Student: What is the target, and where does the binder sit?

Tutor: It is SarZ, a helix-turn-helix transcriptional regulator from Eubacteriales. The site is mainly an arginine-rich helix with a hydrophobic patch, plus a neighbouring helix end and loop. All structures and binding outcomes here are computed, and none is measured.

Student: The target sequence is MQKGMFSEINHLLVDIFRNILSVEEQTLRTTRLDLSIGELHILETIGQHCRKENAGCSMSQIAQDQEITLPSATVAIQKLEKKGFVQKVRSKKDARVVRVTLTRMGRRADAAHRYFHEQMVRSLLREASDEQAPILLSALKNLNEFVHKQAAEALALNQSIYPARKKALS

The starting 63-residue minibinder, our first reference, is MTKEQRKALDKLKDSFVEAMNSGLLDFGEKDALKVKVVYIAMDEINLDEEELEEFFKFLDKFP

Co-folded model of the target and the binder:
């Protein structure tokens, strides 16, 4: 890899990460949706599980996918429920099993957000050849694995240095 | 969909088509316009998920 290319990729990654978050925040500000970027990403996670499964998403799945603690996920879901974006559904067989689904408002917000991301992918791939697209996908997978490993290690370290009593919240 | 929502959506579609065909937008601006009209349809016209998905199909007809 040429030295100049490495530096250029590094600068682009920093700019892209900052700019994506800025654009998402600006887009949310143009709406009446009282949602943070973090909350919107949680809605996306729930939406993905709802489309794969009828029963919605467990609190543990949300925490795992977002790489946050179970108490943090519980608090976020309580706020989202109060705002009208999600609802909790209890299993009739086991009341300890609580699943989260999107409301009408949640599904609308998730759909618009997915469309934003789909247009970004279309823009990214607009001029990619059939040979270039798999290479780009492989590079993106490598970056994603690095980021997830760092996030998982940060969560584990945080729990070991600052262990909080873990309680089932009802 | 209510009559008022349908009227507003038709007007939004007409404005979108006019802008897309104007020759004044580059690809980045066209992509941004698509996202902007989706958020208008969702937030201001109050379309539900199924109505938004149909609107996406309309938008996908444009480069």
């Amino acid at each position: 890899m040429q030295k100049g290319m490495f530096s250029e990729i590094n600068h682009l990654l920093v700019d892209i990460f900052r700019n994506i978050l800025s654009v998402e925040e600006q887009t949310l500000r143009t709406t009446r949706l009282d949602l943070s970027i973090g909350e919107l990403h949680i809605l996306e996670t729930i939406g993905q599980h709802c489309r794969k499964e009828n029963a919605g998403c467990s609190m543990s799945q949300i925490a795992q996918d977002q790489e946050i603690t179970l108490p943090s996920a519980t608090v976020a879901i309580q706020k989202l429920e109060k705002k009208g974006f999600v609802q909790k559904v209890r299993s009739k067989k086991d009341a300890r099993v609580v699943r989260v689904t999107l409301t009408r408002m949640g599904r609308r917000a998730d759909a618009a957000h997915r469309y934003f991301h789909e247009q970004m992918v279309r823009s990214l791939l607009r001029e990619a050849s059939d040979e270039q697209a798999p290479i780009l996908l492989s590079a993106l997978k490598n970056l994603n694995e690095f980021v997830h490993k760092q996030a998982a290690e940060a969560l584990a370290l945080n729990q070991s240095i600052y262990p909080a009593r873990k309680k089932a919240l009802s | 969909m209510t009559k008022e929502q349908r009227k507003a959506l038709d007007k939004l579609k007409d404005s979108f088509v006019e802008a897309m065909n104007s020759g004044l937008l580059d690809f980045g601006e066209k992509d941004a316009l698509k996202v902007k009209v989706v958020y208008i349809a969702m937030d201001e016209i109050n379309l539900d998920e199924e109505e938004l998905e149909e609107f996406f199909k309309f938008l996908d007809k444009f480069p």

What do the binder swaps V38M and L59M do?

Tutor: Predicted binding is reduced. Both methionines keep the old contacts, position 38 with target Ala112 and Tyr115, and 59 with Tyr115. Elsewhere, hydrogen bonds form, but the binder loses contacts with target Arg32 and Leu33, perhaps because longer side chains unsettle the fit.

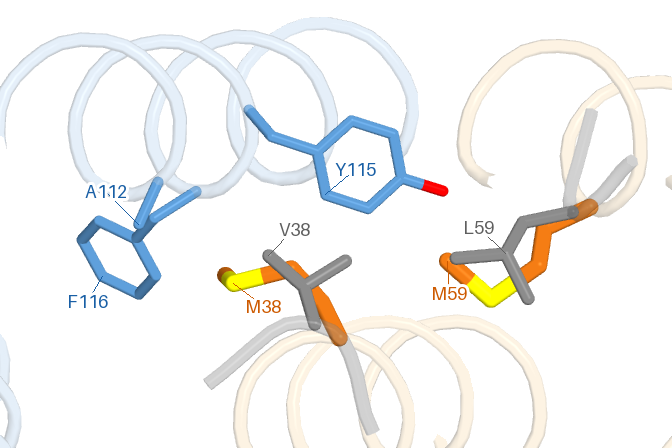
V38M and L59M by target Ala112, Tyr115 and Phe116, with old side chains gray, new ones orange and target residues blue. Throughout, dashed lines are the polar contacts of just the one model drawn; the text counts only contacts that most of the models share.

Student: And F27M with D43F?

Tutor: This pair scores below the reference. Binder Met27 still rests against target Arg126. Binder Phe43 finds target Leu33, Met105, Arg108 and Ala109, but gives up the aspartate's salt bridge and hydrogen bond to Arg32. The new packing may not repay that loss.

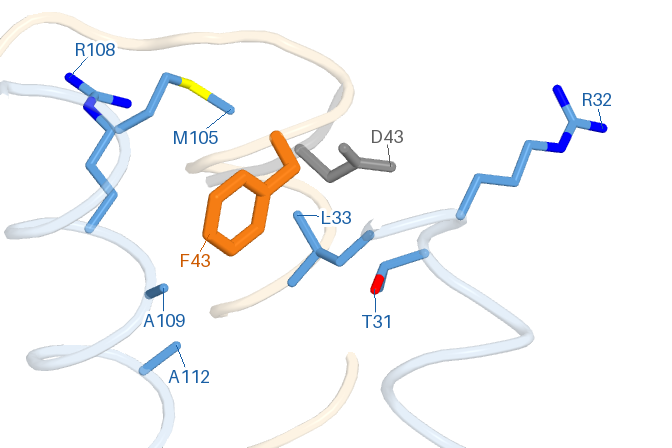
D43F with target Thr31, Arg32, Leu33, Met105, Arg108 and Ala109.

Student: E49D and D60E both keep their charge. How do they fare?

Tutor: The modelled interface deteriorates sharply, leaving no reliable placement. In the reference, binder Glu49 pairs with target Arg107 and Arg114, and binder Asp60 with target Arg122. Salt bridges need the right reach as well as charge, so length may matter at either position.

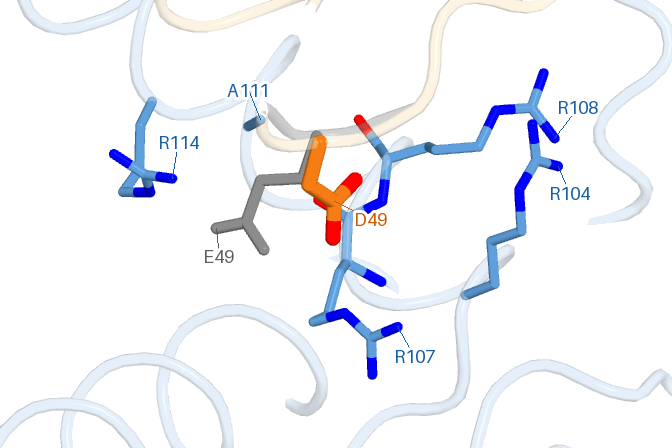
E49D overlaid on the reference pose, near target Arg107 and Arg114.

Student: What about D31Q and Y39R?

Tutor: They are predicted to be very harmful, and the binder's position becomes uncertain. Glutamine cannot keep binder Asp31's salt bridge to target Arg126. Arginine replaces a ring lying against target Thr27, Thr31 and Ala112, bringing positive charge to an already positive site.

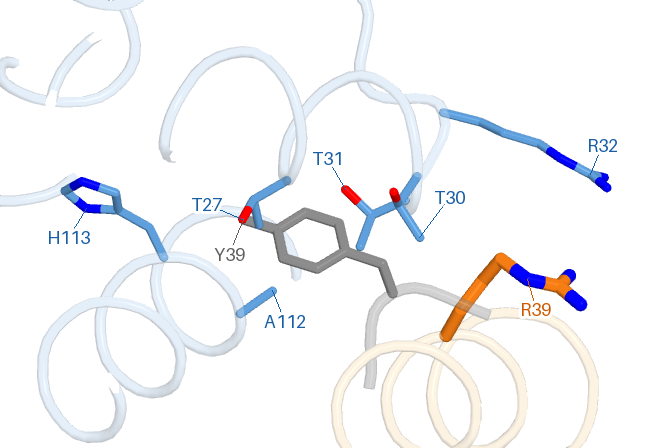
Y39R near target Thr27, Thr31 and Ala112.

Student: D43N with L59R?

Tutor: Predicted binding is greatly reduced, with no trustworthy pose. Asparagine removes the charge facing target Arg32, while arginine replaces a hydrophobic contact with target Tyr115. Both make the binder more positive, which probably suits this surface poorly.

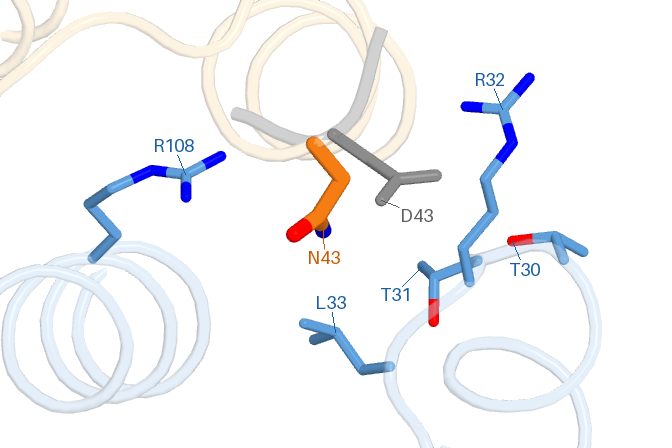
D43N superimposed on the reference pose, beside target Thr31 and Arg32.

Student: How does V35N with D43I go?

Tutor: It scores far below the reference and does not dock convincingly. Binder Val35 ordinarily meets target Phe116 and Gln119, where a polar amide may be unwelcome, and isoleucine cannot make the aspartate's polar bonds to target Arg32.

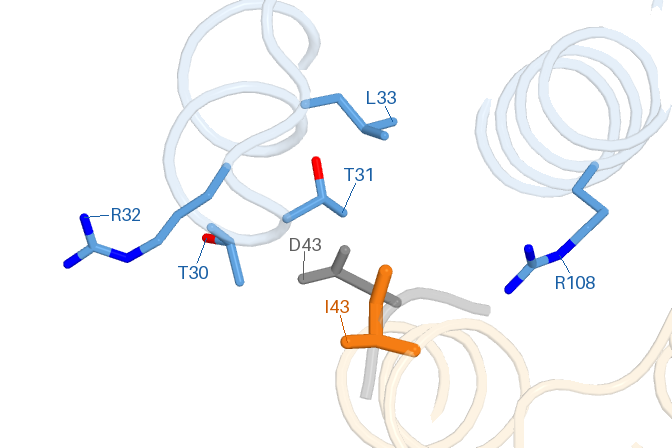
D43I with target Thr31, Arg32 and Leu33.

Student: Suppose the round is M42D and D43E.

Tutor: That is predicted to diminish binding severely, and no clear arrangement emerges. Binder Met42 nestles among target Leu33, Arg108 and Ala112, so aspartate would likely trade packing for a partly buried charge. Glutamate's extra length at 43 could also contribute.

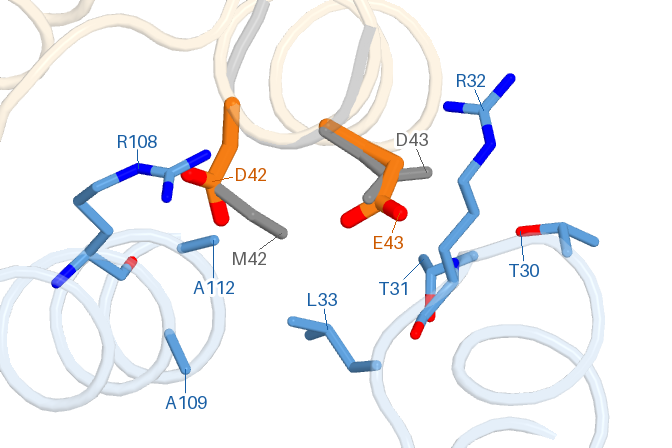
M42D and D43E laid onto the reference pose, near target Arg32, Leu33, Arg108 and Ala112.

Student: And K34Q with Y39R?

Tutor: The modelled interface deteriorates badly, without a dependable pose. Binder Lys34, which lies against target Tyr115, is shortened, and the ring at 39 goes again. Y39R recurring in poor results makes it suspect, though it is never isolated.

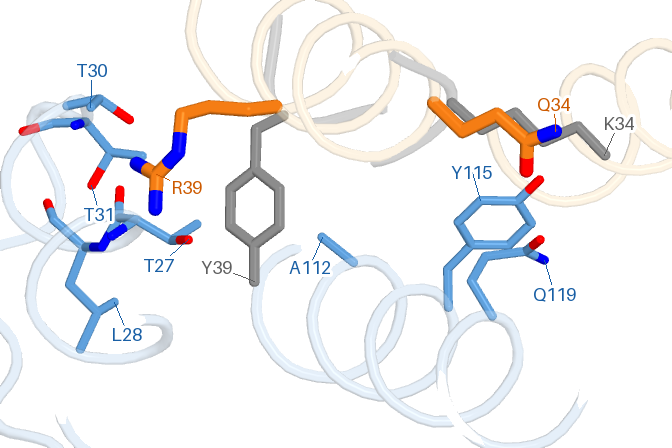
Y39R and K34Q placed on the reference pose, near target Thr27, Thr31, Ala112 and Tyr115.

Student: What happens with F27Y and F56L?

Tutor: Predicted binding is much reduced, and the placement is unresolved. Tyrosine adds a hydroxyl to the ring beside target Arg126. Leucine is smaller than binder Phe56 and may not span target Ala111 and Tyr115 as well.

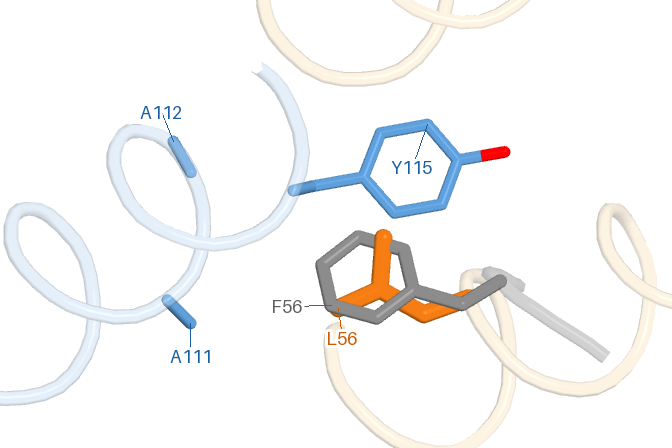
F56L by target Ala111, Ala112 and Tyr115.

Student: F27N with Y39W?

Tutor: The modelled interface improves, and this becomes the reference. Binder Trp39 keeps tyrosine's contacts with target Thr27, Thr31 and Ala112, and also reaches His113. Binder Asn27 only grazes target Arg126. The larger ring is a plausible explanation, but the swaps arrive together.

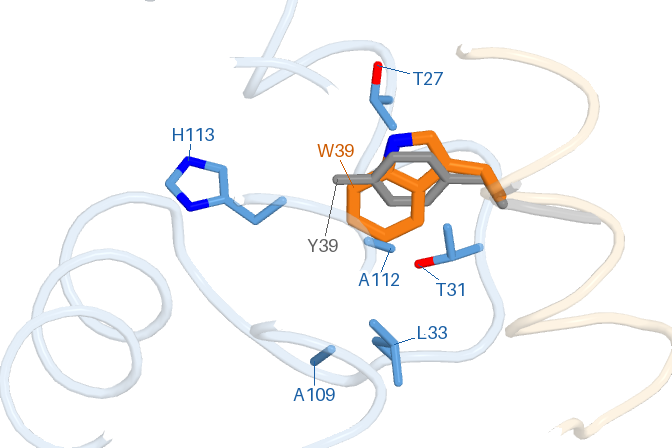
Y39W among target Thr27, Thr31, Ala112 and His113.

Student: On that reference, what do V35Y and L47D do?

Tutor: They are predicted to be strongly harmful. The binder shifts, with its Tyr35 meeting target Val23, Tyr115 and Phe116 but leaving Gln119. Position 47 trades its backbone hydrogen bond to target Arg108 for contact with Arg107. Binder Trp39 leaves target Thr27 and Ala112, and the Arg126 salt bridge breaks. Tyrosine may be too bulky here.

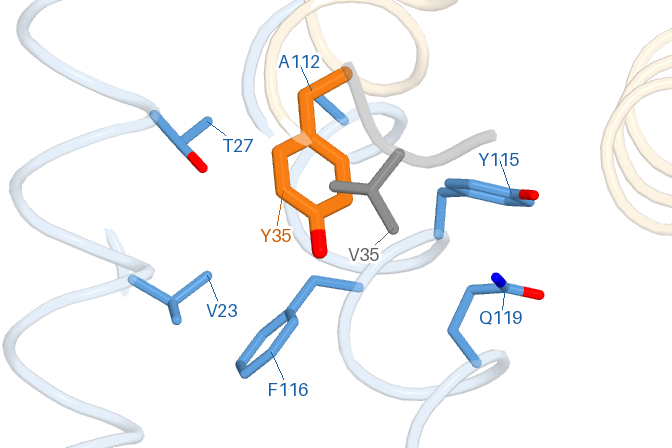
V35Y with target Val23, Tyr115, Phe116 and Gln119.

Student: How about N46L and D60N?

Tutor: Predicted binding is essentially unchanged, so the reference stays. Binder Leu46 leans on target Arg108, giving up hydrogen bonds to it and Arg104. Binder Asn60 exchanges the salt bridge with target Arg122 for hydrogen bonds to Tyr115 and Gln119, while binder Asp48 pairs with target Arg104. Gains and losses seem to cancel.

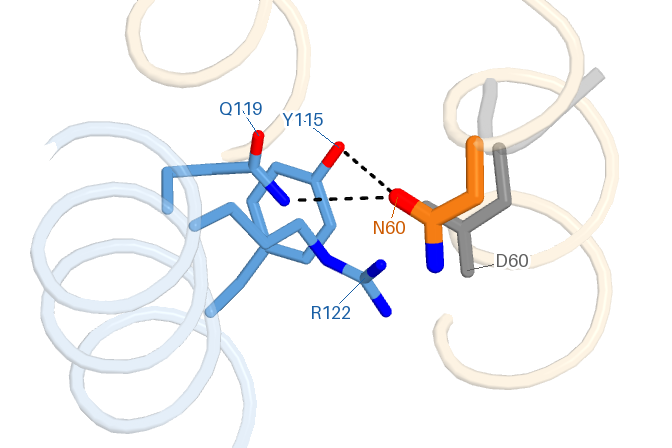
D60N near target Tyr115, Gln119 and Arg122.

Student: V38P and L47A?

Tutor: They score well below the reference, with no credible pose. Proline probably distorts the binder helix where Val38 meets target Ala112 and Tyr115. Binder Leu47 bonds to target Arg108 through its backbone, which alanine could in principle still do.

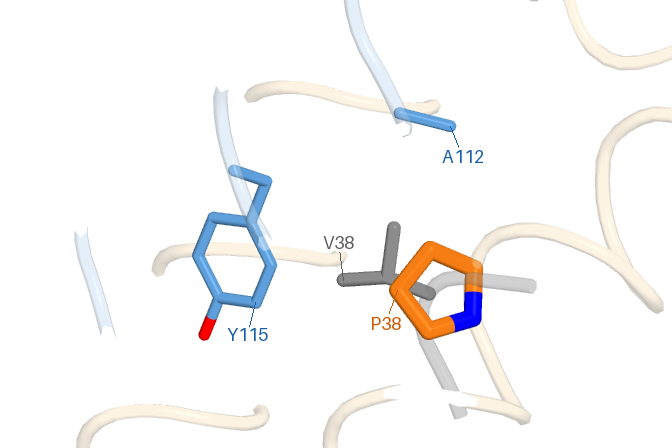
V38P beside target Ala112 and Tyr115.

Student: What of K34G with D43H?

Tutor: This is predicted to diminish binding greatly, leaving the docking in doubt. Glycine removes the side chain against target Tyr115 and tends to loosen helices. Histidine may fit poorly where binder Asp43 hydrogen-bonds to the backbone of target Arg32.

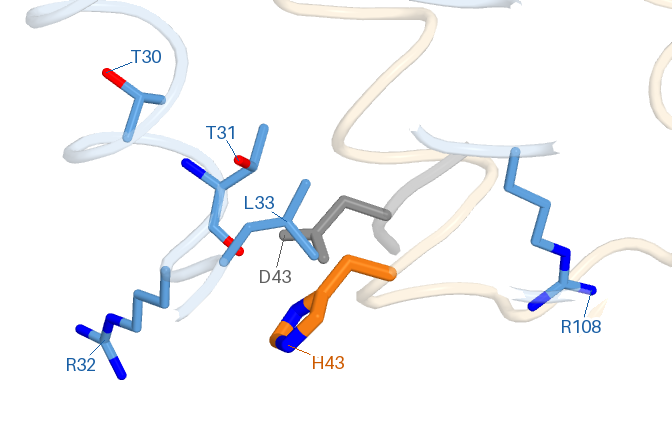
D43H near target Thr31, Arg32 and Leu33.

Student: And D31E with F56L?

Tutor: The modelled interface deteriorates markedly and has no settled geometry. Glutamate lengthens the acid paired with target Arg126, and leucine again replaces the ring against target Ala111 and Tyr115. Suspicion falls on F56L, though each of its partner swaps could be responsible.

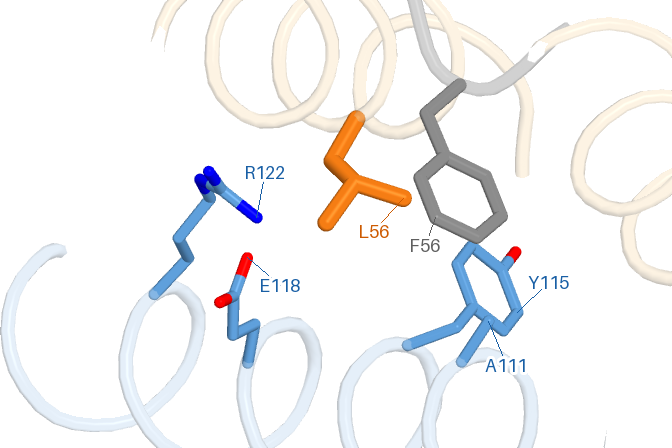
F56L with target Ala111, Tyr115, Glu118 and Arg122.

Student: What about F55L and F56M?

Tutor: The pair is predicted to boost binding and becomes the reference. Binder position 55 has no lasting target contact before or after, and binder Met56 keeps target Ala111 and Tyr115. Binder Asn27 settles against target Arg126, and binder Asp60 gains a hydrogen bond to target Gln119. Flexible methionine may adapt where branched leucine cannot, but the contacts don't reveal which swap helps.

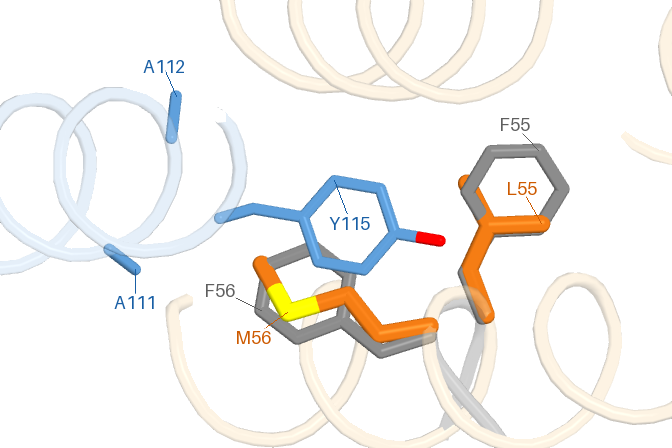
F56M and F55L, shown with target Ala111, Ala112 and Tyr115.

Student: And V38I with M42Y?

Tutor: Predicted binding is heavily reduced. Binder Ile38 keeps target Ala112 and Tyr115, and binder Tyr42 adds target Ala109 to methionine's contacts. Yet binder Asn46 loses its hydrogen bonds to target Arg104, and binder Glu49 its salt bridge to target Arg114. Extra bulk may push those partners apart.

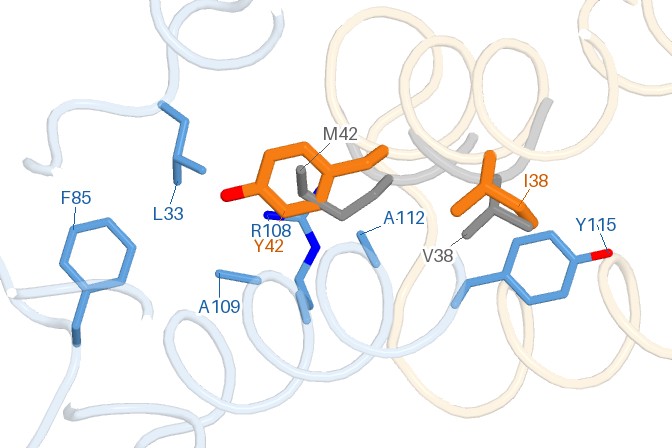
M42Y and V38I near target Leu33, Arg108, Ala109, Ala112 and Tyr115.

Student: Which design is best overall?

Tutor: The one carrying F27N, Y39W, F55L and F56M, which scores far above the start and has a confidently modelled interface.

Its sequence is MTKEQRKALDKLKDSFVEAMNSGLLDNGEKDALKVKVVWIAMDEINLDEEELEELMKFLDKFP

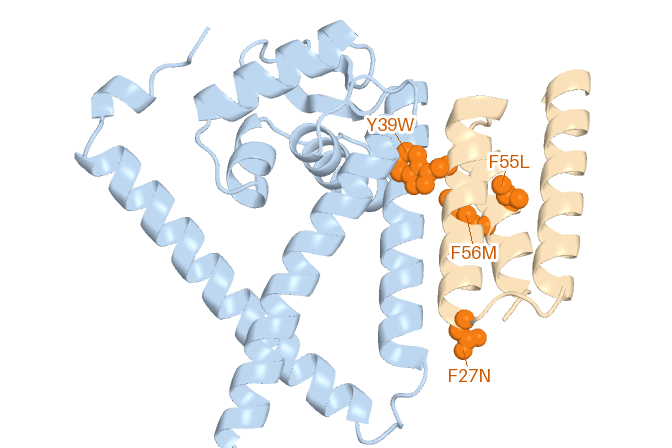
The final complex, with the target pale blue, the binder pale orange and side chains changed from the start as orange spheres.

Student: So what does this target want?

Tutor: The predictions favor a snug hydrophobic centre on the binder: valines at 35 and 38 against target Phe116, Ala112 and Tyr115, tryptophan at 39 reaching His113, and methionines at 42 and 56. Binder Lys34 and Leu59 also cover target Tyr115.

Around that centre, they favor acids facing the target's arginines: Asp31 to Arg126, Asp48 to Arg104, Glu49 to Arg107 and Arg114, Glu53 to Arg114, and Asp60 to Arg122. Binder Asp43 bonds to the backbone of target Arg32, and every variant replacing it scores lower. Positions 46 and 60 look more forgiving.

They disfavor added positive charge, extra bulk at 35, 38 or 42, polar groups at 35 or 42, leucine at 56, and proline or glycine in the contacting helix. Since the swaps all come in pairs, each single-position preference remains an inference.